# A Minibinder at the Surface of RpfG

The target was RpfG, a cyclic di-GMP phosphodiesterase response regulator from Eubacteriales, possibly just one domain of it. The site was largely helical, with adjoining strands and loops, and it mixed hydrophobic side chains with charged ones.

Target sequence: MANTQKHLISFNLEKEIEHGIQVSNLAFRVGKQMGLSGEICHELAVAGVLHDIGKLRLYSYIAGEENPMVVEEMRYVRRHPELGYESLKDRGYSAFVLESIYYHHENYDGSGYPENLAGEKIPLGARILRICDVYAALTSKRAYRDAFSGETAVKMVIDEVKNFDMQVFLAFQRAIHEEDEL

The starting design, a three-helix minibinder of 69 residues: NITPKEKRKHELELIRKLRKKQEKFFKENPIDEVVDAYESGQADEFEKRLKKVTDESIDLIDDYLEKVQ

The two are predicted to dock like this:
């Protein structure tokens, strides 16, 4: 389970914002590859920077990996989309941005959270953020492992392709390929 | 329109500002005192301070987003 390395996640603001910027840049390009309007692409970039802001509201200690507190802490971390929404809802952001952030951990096959939405019931921005978030995480250095190469990260995304919208996945591949040729 | 180099400069400036804000927050809120507050059921003031620094961090992010439009 990817969350077995769940020690002290929410207090590394620098890392979370660097990740958000990577997601922002990639989500913008995915939107362009899908032919979305400039306005929507800008909204995707905004949502990307802010998607993990709810982690600032989390604080937890890890007592041990097999400790009951570890299980409770993992459930607590899954609240960050909701906490992000709560932190942003009264600041004038669009419904598109807010819904993208609230649902950005939903999986296309219905296995995600917080509401187990499936398919196109998941807002488009959230579907775009989902794959960008996964890829950016895999290509970033973590405390417990080095960054994967872009090529390896794409293979890992393909292994979980049921989590993603196929049209979004294809646009994502075009965006990654475009970056490599620059 | 902003160049990729100018955008990266703003990105690094945002990260620097947020790092300083977080470092100040945890210096002012030592982990031992935070743990004590939660264990005694007296974490309301810490949670208010956490909300405030979150709002201030979002303000910095908003400033960044305005610059890179």
């Amino acid at each position: 389970m990817a969350n077995t390395q769940k020690h002290l996640i929410s207090f590394n603001l620098e890392k979370e914002i660097e990740h958000g910027i990577q997601v922002s840049n990639l989500a913008f390009r995915v939107g362009k590859q899908m032919g979305l309007s400039g306005e929507i692409c800008h909204e995707l970039a905004v949502a990307g920077v802010l998607h993990d802001i709810g982690k600032l509201r989390l604080y937890s200690y890890i007592a041990g990996e097999e400790n009951p507190m570890v299980v409770e802490e993992m459930r607590y971390v899954r609240r960050h989309p909701e906490l992000g929404y709560e932190s942003l809802k009264d600041r004038g952001y669009s419904a598109f941005v807010l819904e993208s952030i609230y649902y950005h951990h939903e999986n296309y096959d219905g296995s995600g959270y917080p509401e187990n939405l499936a398919g196109e019931k998941i807002p488009l921005g959230a579907r775009i953020l989902r794959i960008c978030d996964v890829y950016a995480a895999l290509t970033s250095k973590r405390a417990y492992r080095d960054a994967f190469s872009g090529e390896t990260a794409v293979k890992m995304v393909i292994d979980e392709v049921k989590n993603f919208d196929m049209q979004v996945f294809l646009a994502f591949q075009r965006a990654i390929h475009e970056e490599d040729e620059l | 329109n902003i160049t990729p180099k100018e955008k990266r400069k703003h990105e690094l400036e945002l990260i620097r500002k947020l790092r300083k804000k977080q470092e100040k927050f945890f210096k002012e809120n030592p982990i031992d005192e935070v743990v004590d507050a939660y264990e005694s059921g007296q974490a309301d003031e810490f949670e208010k301070r956490l909300k405030k620094v979150t709002d201030e961090s979002i303000d910095l992010i908003d400033d960044y987003l305005e610059k890179v439009q």

Every structure and binding effect that follows was computed, and none was measured.

At the outset, the binder's first helix lay along target Leu13, Glu14, Ile17 and Ile21, while its third ran past target Arg57, Ile53, Arg91 and Val46. Each design was made from, and judged against, the best one so far, which I'll call the incumbent. Substitutions always refer to the binder.

## Along the first and third helices

The first design combined p.Asp55Glu and p.Ile58Asn. The predicted effect on binding, judged against the incumbent, was a large reduction. Binder Ile58 had nestled against target Ile53, Ser87, Leu88 and Arg91, whereas binder Asp55 had only grazed the surface. The variant could not be placed reliably, so there were no new contacts to read. A polar amide in that partly hydrophobic patch seemed the likelier culprit, although the substitutions were not separated.

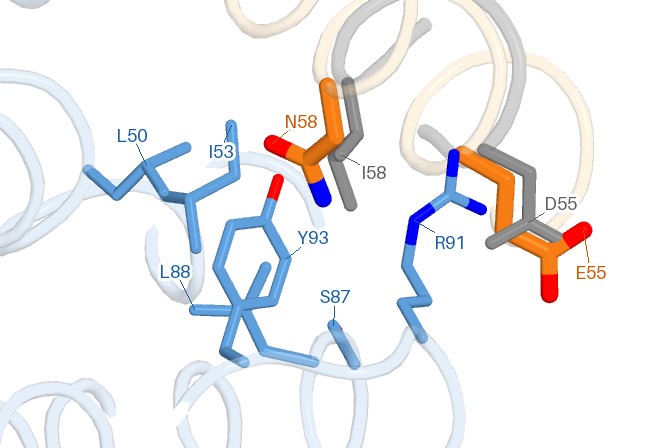
Here p.Ile58Asn and p.Asp55Glu are laid onto the incumbent's pose, with old side chains in gray, new ones in orange, and target residues, including Ile53, Leu88 and Arg91, in blue. Here and below, any dashes link polar atoms that lie close in one sampled model; the description keeps to bonds found in a majority of the models.

Next came p.Asp55Glu with p.Gln69Tyr, a pair classified by prediction as roughly affinity-neutral. Binder Gln69 had rested on target His42, and the tyrosine also reached target Phe28 and Ala45. Binder Glu55 only brushed target Arg91, and binder Lys51 lost touch with target Arg57. The incumbent stayed, and the apparent tolerance of Glu55 pointed further to Asn58 as the earlier problem.

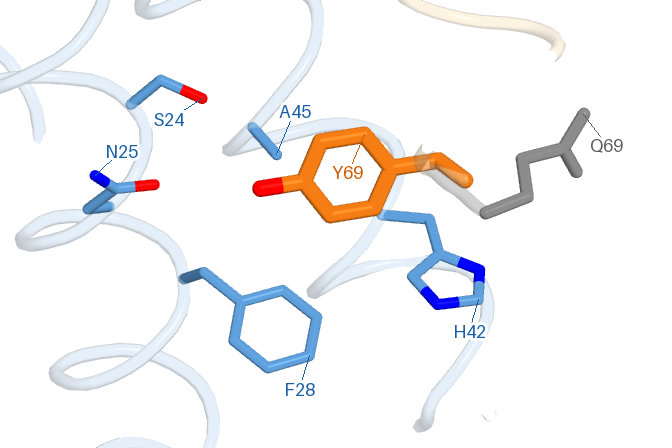
The p.Gln69Tyr substitution is shown beside target Phe28, His42 and Ala45.

When introduced together, p.Ile15Phe and p.Gln22Leu were predicted to impair binding severely. Binder Ile15 had lain against target Glu14, Glu18 and Ile21, and binder Gln22 had hydrogen-bonded to the backbone of target Phe11 and Leu13. No dependable pose emerged. The ring may have been too bulky, and a leucine side chain could not make those bonds, but this design could not apportion the blame.

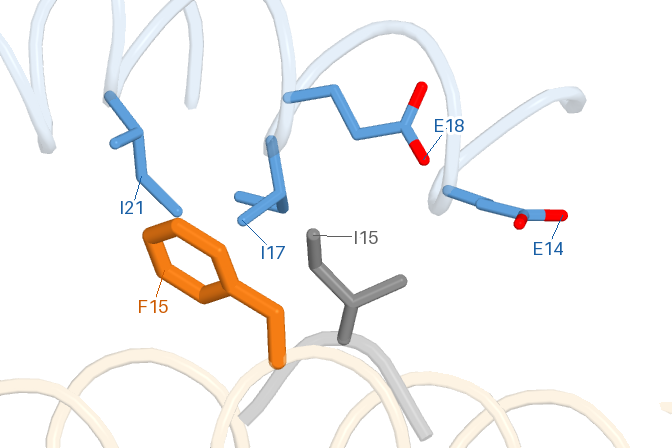
Here p.Ile15Phe is overlaid on the incumbent's pose, among target Glu14, Ile17, Glu18 and Ile21.

## Around target Leu8 and Tyr59

For p.Phe26Met against the incumbent, the computed outcome was essentially flat for binding. Binder Phe26 had skimmed target Phe11 and Tyr59, and the more flexible methionine settled against that tyrosine. Exchanging one hydrophobic side chain for another here apparently mattered little, and the substitution was not kept.

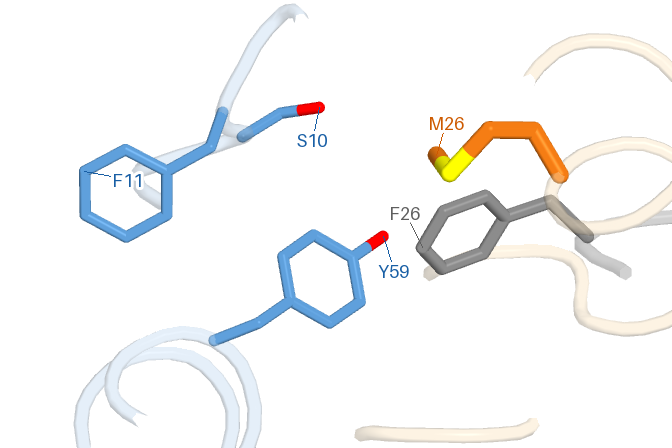
The p.Phe26Met substitution is shown with target Ser10, Phe11 and Tyr59.

So, what about p.Phe26Glu with p.Ile31Ala? This variant was predicted to bind much tighter, and it became the incumbent. Binder Glu26 only skimmed target Ser10 and Tyr59. On the second helix, Ala31 met target Leu8, where Ile31 had made no lasting contact, and binder Phe25 gained contact with target Tyr59. Perhaps the smaller alanine let that helix sit closer, while glutamate suited a partly exposed position. Neither could claim the credit alone.

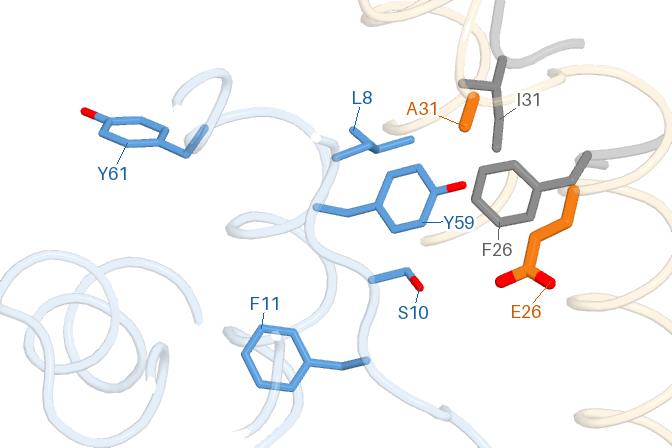
Both p.Phe26Glu and p.Ile31Ala appear near target Leu8, Ser10 and Tyr59.

The modelled effect of p.Val53Glu on binding, judged against that new incumbent, was an improvement, and it too was carried forward. Neither valine nor glutamate at this third-helix position touched the target steadily. Elsewhere, binder Tyr38 gained contact with target Tyr59 as binder Phe25 lost it. The contacts offered no clear explanation, though glutamate generally suits an exposed helix better than branched valine does.

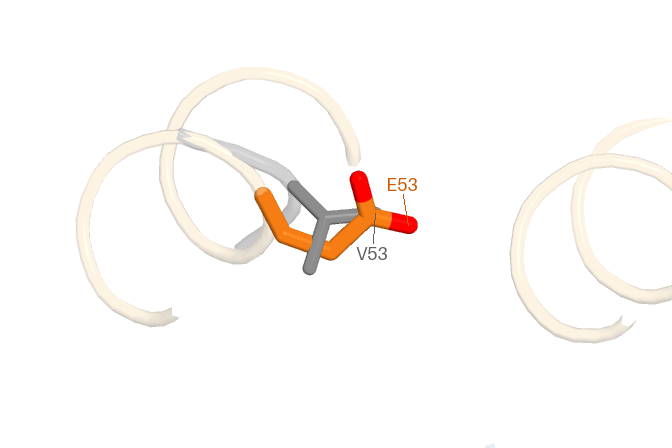
The p.Val53Glu substitution is shown with no target residue near enough to draw.

The design carrying p.Phe46Val and p.Ile58Thr was classified, by prediction, as strongly affinity-reducing. Binder Phe46 had leaned on target Tyr59, a contact valine did not hold. Binder Thr58 kept target Arg91 but gave up Ile53, Ser87 and Leu88. Contacts with target Lys6, Asn12 and Tyr61 also fell away elsewhere. Both substitutions removed hydrophobic bulk from the interface, so either could have contributed.

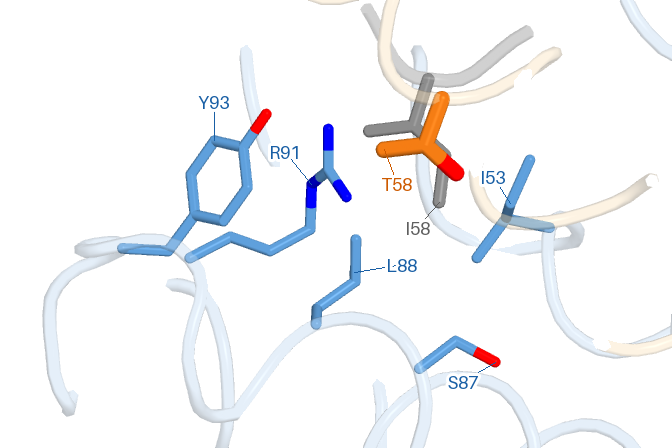
Here p.Ile58Thr is drawn with target Ile53, Ser87, Leu88 and Arg91.

Introduced alone, p.Val34Tyr impaired predicted binding. Binder Val34 had sat against target Leu8, and the tyrosine kept that contact while adding target Tyr59. Binder Glu26 also gained a hydrogen bond to target Ser10. However, binder Val35, Tyr38 and Arg19 lost their packing against target Leu8, Tyr59 and Glu14, respectively. The large ring may have won its place by displacing its neighbors.

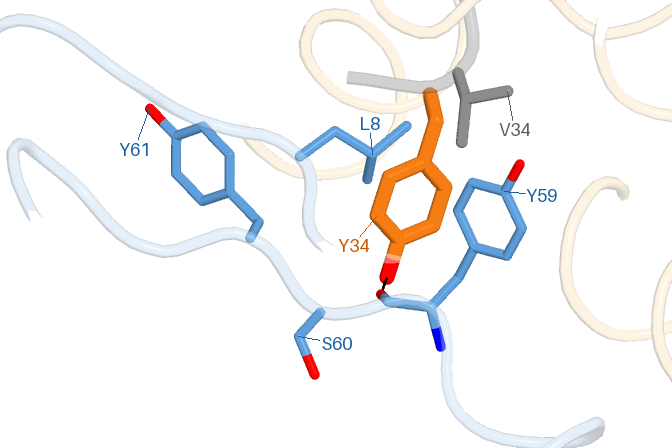
The p.Val34Tyr substitution appears beside target Leu8, Tyr59 and Tyr61.

## Target Arg91 and the binder's periphery

With p.Glu11Trp and p.Ile58Gly set against the incumbent, the computed outcome was strongly negative for binding. Binder Glu11 had rested on target Ile21, and binder Ile58 had covered the patch around target Ile53 and Leu88. The variant found no trustworthy placement. Glycine would have emptied that patch and could have loosened the helix, although the bulky tryptophan could not be ruled out.

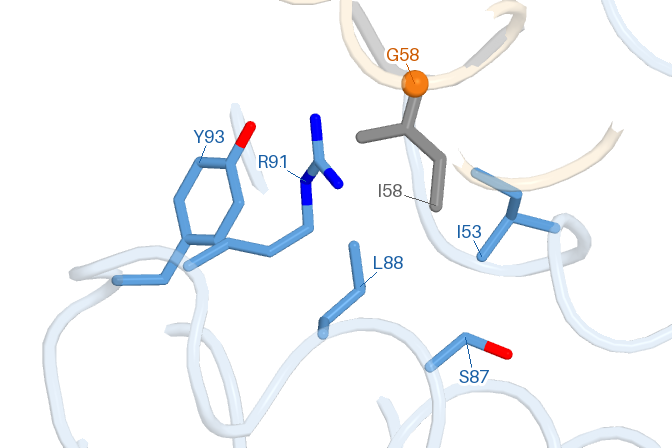
Here p.Ile58Gly is shown among target Ile53, Leu88, Arg91 and Tyr93.

Then came p.Asp59Glu with p.Asp62Leu, and this variant was expected to bind far more weakly than the incumbent. Binder Glu59 preserved the aspartate's salt bridge to target Arg91. Binder Asp62 had formed its own bridge to that arginine and a hydrogen bond to target Tyr93, whereas leucine merely lay against both. Binder Gln22 and Tyr38 also slipped off target Asn12 and Tyr59, respectively. The lost polar bonds seemed the likeliest cause, though neither substitution was tested alone.

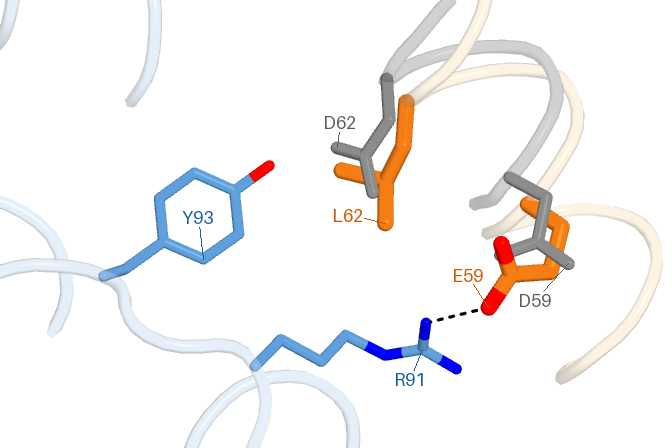
Both p.Asp62Leu and p.Asp59Glu are drawn with target Arg91 and Tyr93.

The predicted effect of p.Gln42Asp on binding was about neutral. This binder loop position made no sustained contact with the target before or after, so the added charge presumably had little to act on. The incumbent stood.

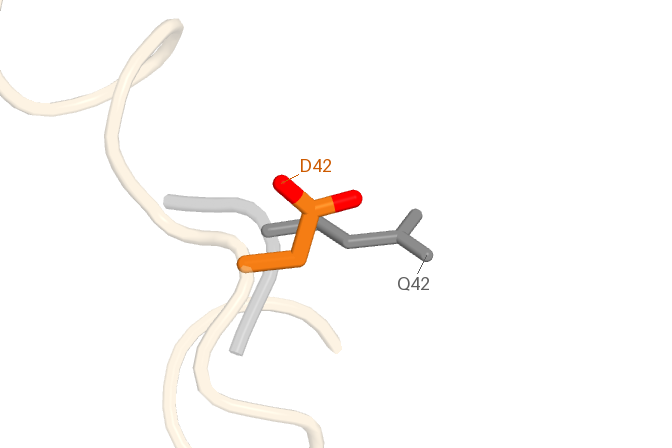
The p.Gln42Asp substitution appears without any target residue in drawing range.

For p.Ile15Val with p.Asp59Pro, the computed classification was strongly affinity-reducing. Binder Val15 touched target Glu14 and Glu18, just as the incumbent's isoleucine had. Binder Pro59, however, surrendered the salt bridge to target Arg91, and binder Asp62 lost its bridge too. A new hydrogen bond from the backbone of binder Asp55 to that arginine did not compensate, nor did binder Val34 reaching target Tyr59. Proline probably distorted the third helix besides removing a charge, though valine may have shared the blame.

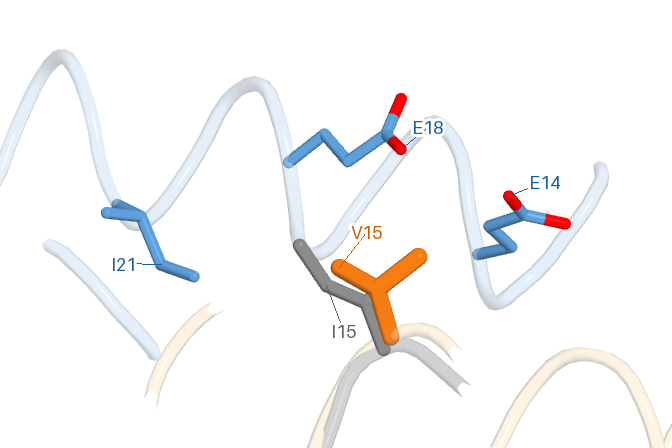
Here p.Ile15Val is shown beside target Glu14, Glu18 and Ile21.

## From target Glu14 across to Val46

When introduced into the incumbent, p.Arg19Asp was predicted to impair binding. Binder Arg19, on the first helix, had formed a salt bridge with target Glu14. Aspartate still touched that glutamate, but now negative charge faced negative charge. Packing also shifted elsewhere, including the loss of binder Leu65's contact with target Val49. Repulsion was the natural reading.

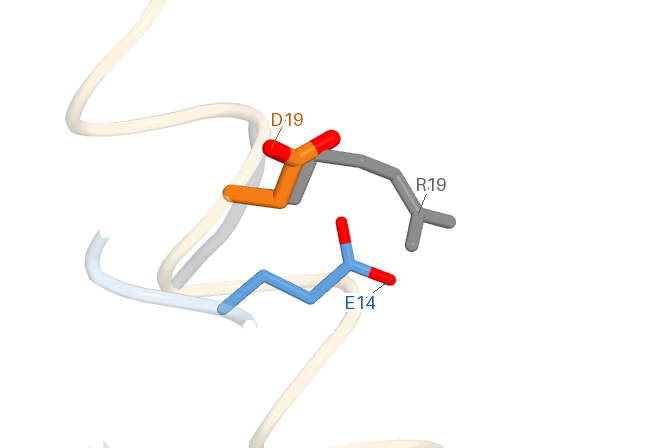
The p.Arg19Asp substitution is drawn with target Glu14.

For p.Arg19Lys with p.Gln22Ser, the computed outcome was roughly flat for binding, and neither was kept. Binder Lys19 lay against target Glu14 without the salt bridge. Binder Ser22 just grazed that glutamate, giving up the hydrogen bonds to the backbone of target Phe11 and Leu13, while binder Leu18 gained contact with target Glu14. The contacts did not explain why those losses cost so little. The result did suggest that Asp19 had suffered more from its charge than from the missing bridge.

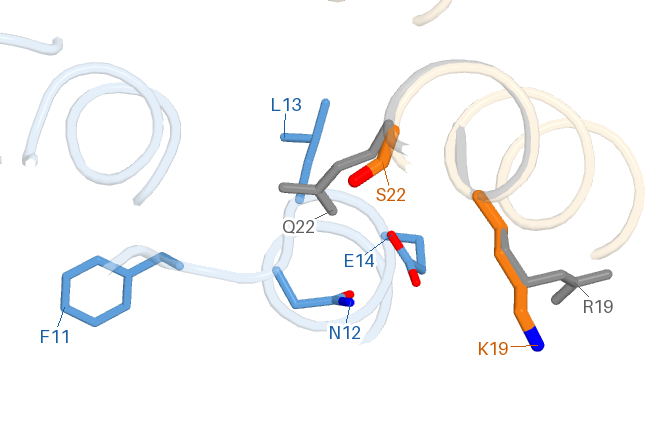
Both p.Gln22Ser and p.Arg19Lys appear with target Phe11, Asn12, Leu13 and Glu14.

So, how did p.Ile15Leu with p.Glu33Asp compare? The variant was predicted to bind tighter, and it became the incumbent. Binder Leu15 kept target Glu14 and Glu18 and additionally reached target Ile17, although binder Gln22 stopped touching target Asn12. Binder position 33 had no steady target contact with either side chain. Leucine's different branching plausibly improved the hydrophobic fit, but the gain belonged to the pair.

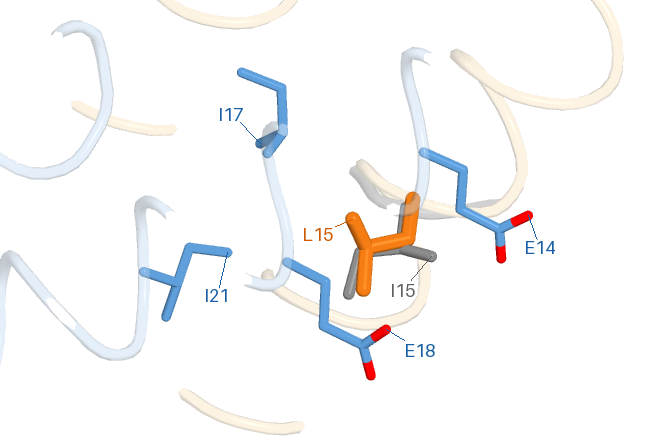
Here p.Ile15Leu is shown among target Glu14, Ile17, Glu18 and Ile21.

The modelled effect of p.Gln22Leu alone, judged against this incumbent, was a reduction in binding. Binder Gln22 had rested on target Leu13 and hydrogen-bonded to the backbone there and at target Phe11. Leucine touched only target Asn12. Since serine had been tolerated alongside Lys19 without those bonds, the trouble may have been a bulky nonpolar group beside polar backbone.

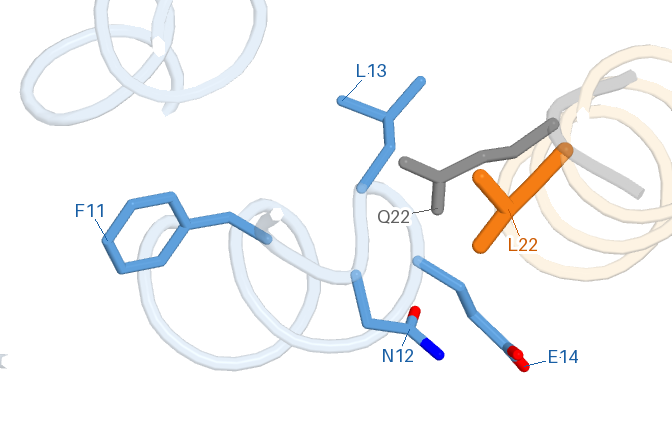
The p.Gln22Leu substitution appears beside target Phe11, Asn12 and Leu13.

Introduced together, p.Leu14Glu and p.Leu65Arg greatly impaired predicted binding. Binder Leu14 had only brushed target Ile17, while binder Leu65 had sat against target Val46 and Val49. The variant yielded no reliable arrangement with the target. Both substitutions would have brought charge to hydrophobic surface, a plausible cost that could not be assigned to either alone.

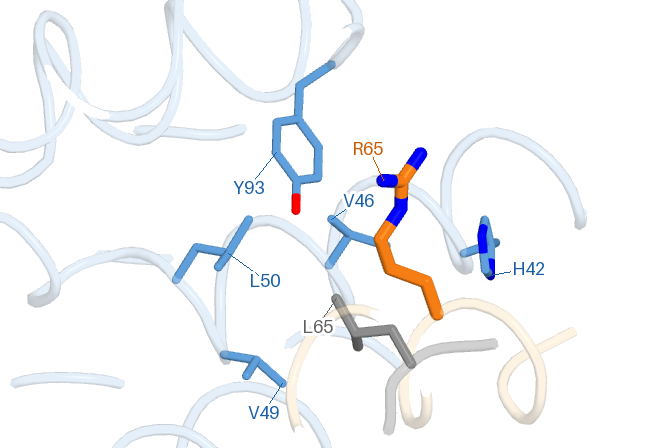
Here p.Leu65Arg is drawn with target His42, Val46, Val49 and Leu50.

## The whole interface

The best design overall carried p.Ile15Leu, p.Phe26Glu, p.Ile31Ala, p.Glu33Asp and p.Val53Glu. It was predicted to bind far better than the starting design, and its interface was modelled with confidence.

Its sequence: NITPKEKRKHELELLRKLRKKQEKFEKENPADDVVDAYESGQADEFEKRLKKETDESIDLIDDYLEKVQ

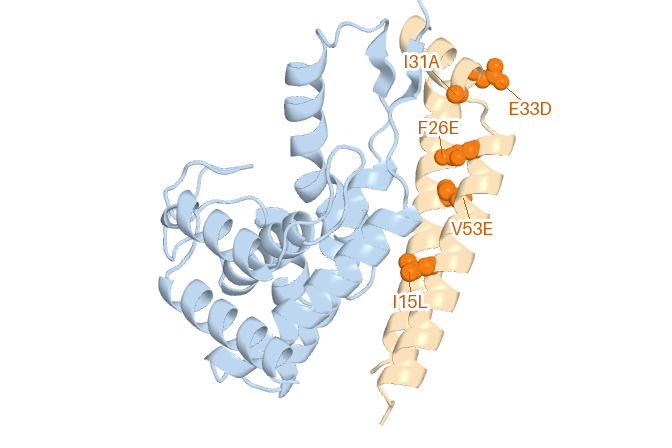
The whole final complex is shown with the target in pale blue, the binder in pale orange, and side chains that differ from the start as orange spheres.

What, then, did this target want? On the binder's third helix, the predictions favored hydrophobic side chains: Ile58 against target Ile53 and Leu88, Leu65 against target Val46 and Val49, and Phe46 against target Tyr59. They also favored acids at binder positions 59 and 62, facing target Arg91, with the latter hydrogen-bonding to target Tyr93. All of that evidence came from paired substitutions.

On the binder's first helix, they favored Leu15 reaching target Ile17, arginine or lysine at position 19 opposite target Glu14, and a polar residue at position 22. Near target Leu8, they favored the binder's compact Ala31 and Val34. Glutamate was preferred to valine at binder position 53, away from the target, and was accommodated at position 26.

The predictions argued against an acid facing target Glu14, a large ring at binder position 34 and leucine at binder position 22. With less certainty about the individual culprits, they also argued against proline within the third helix, charge against the target's hydrophobic patches, and any small or polar replacement for binder Ile58.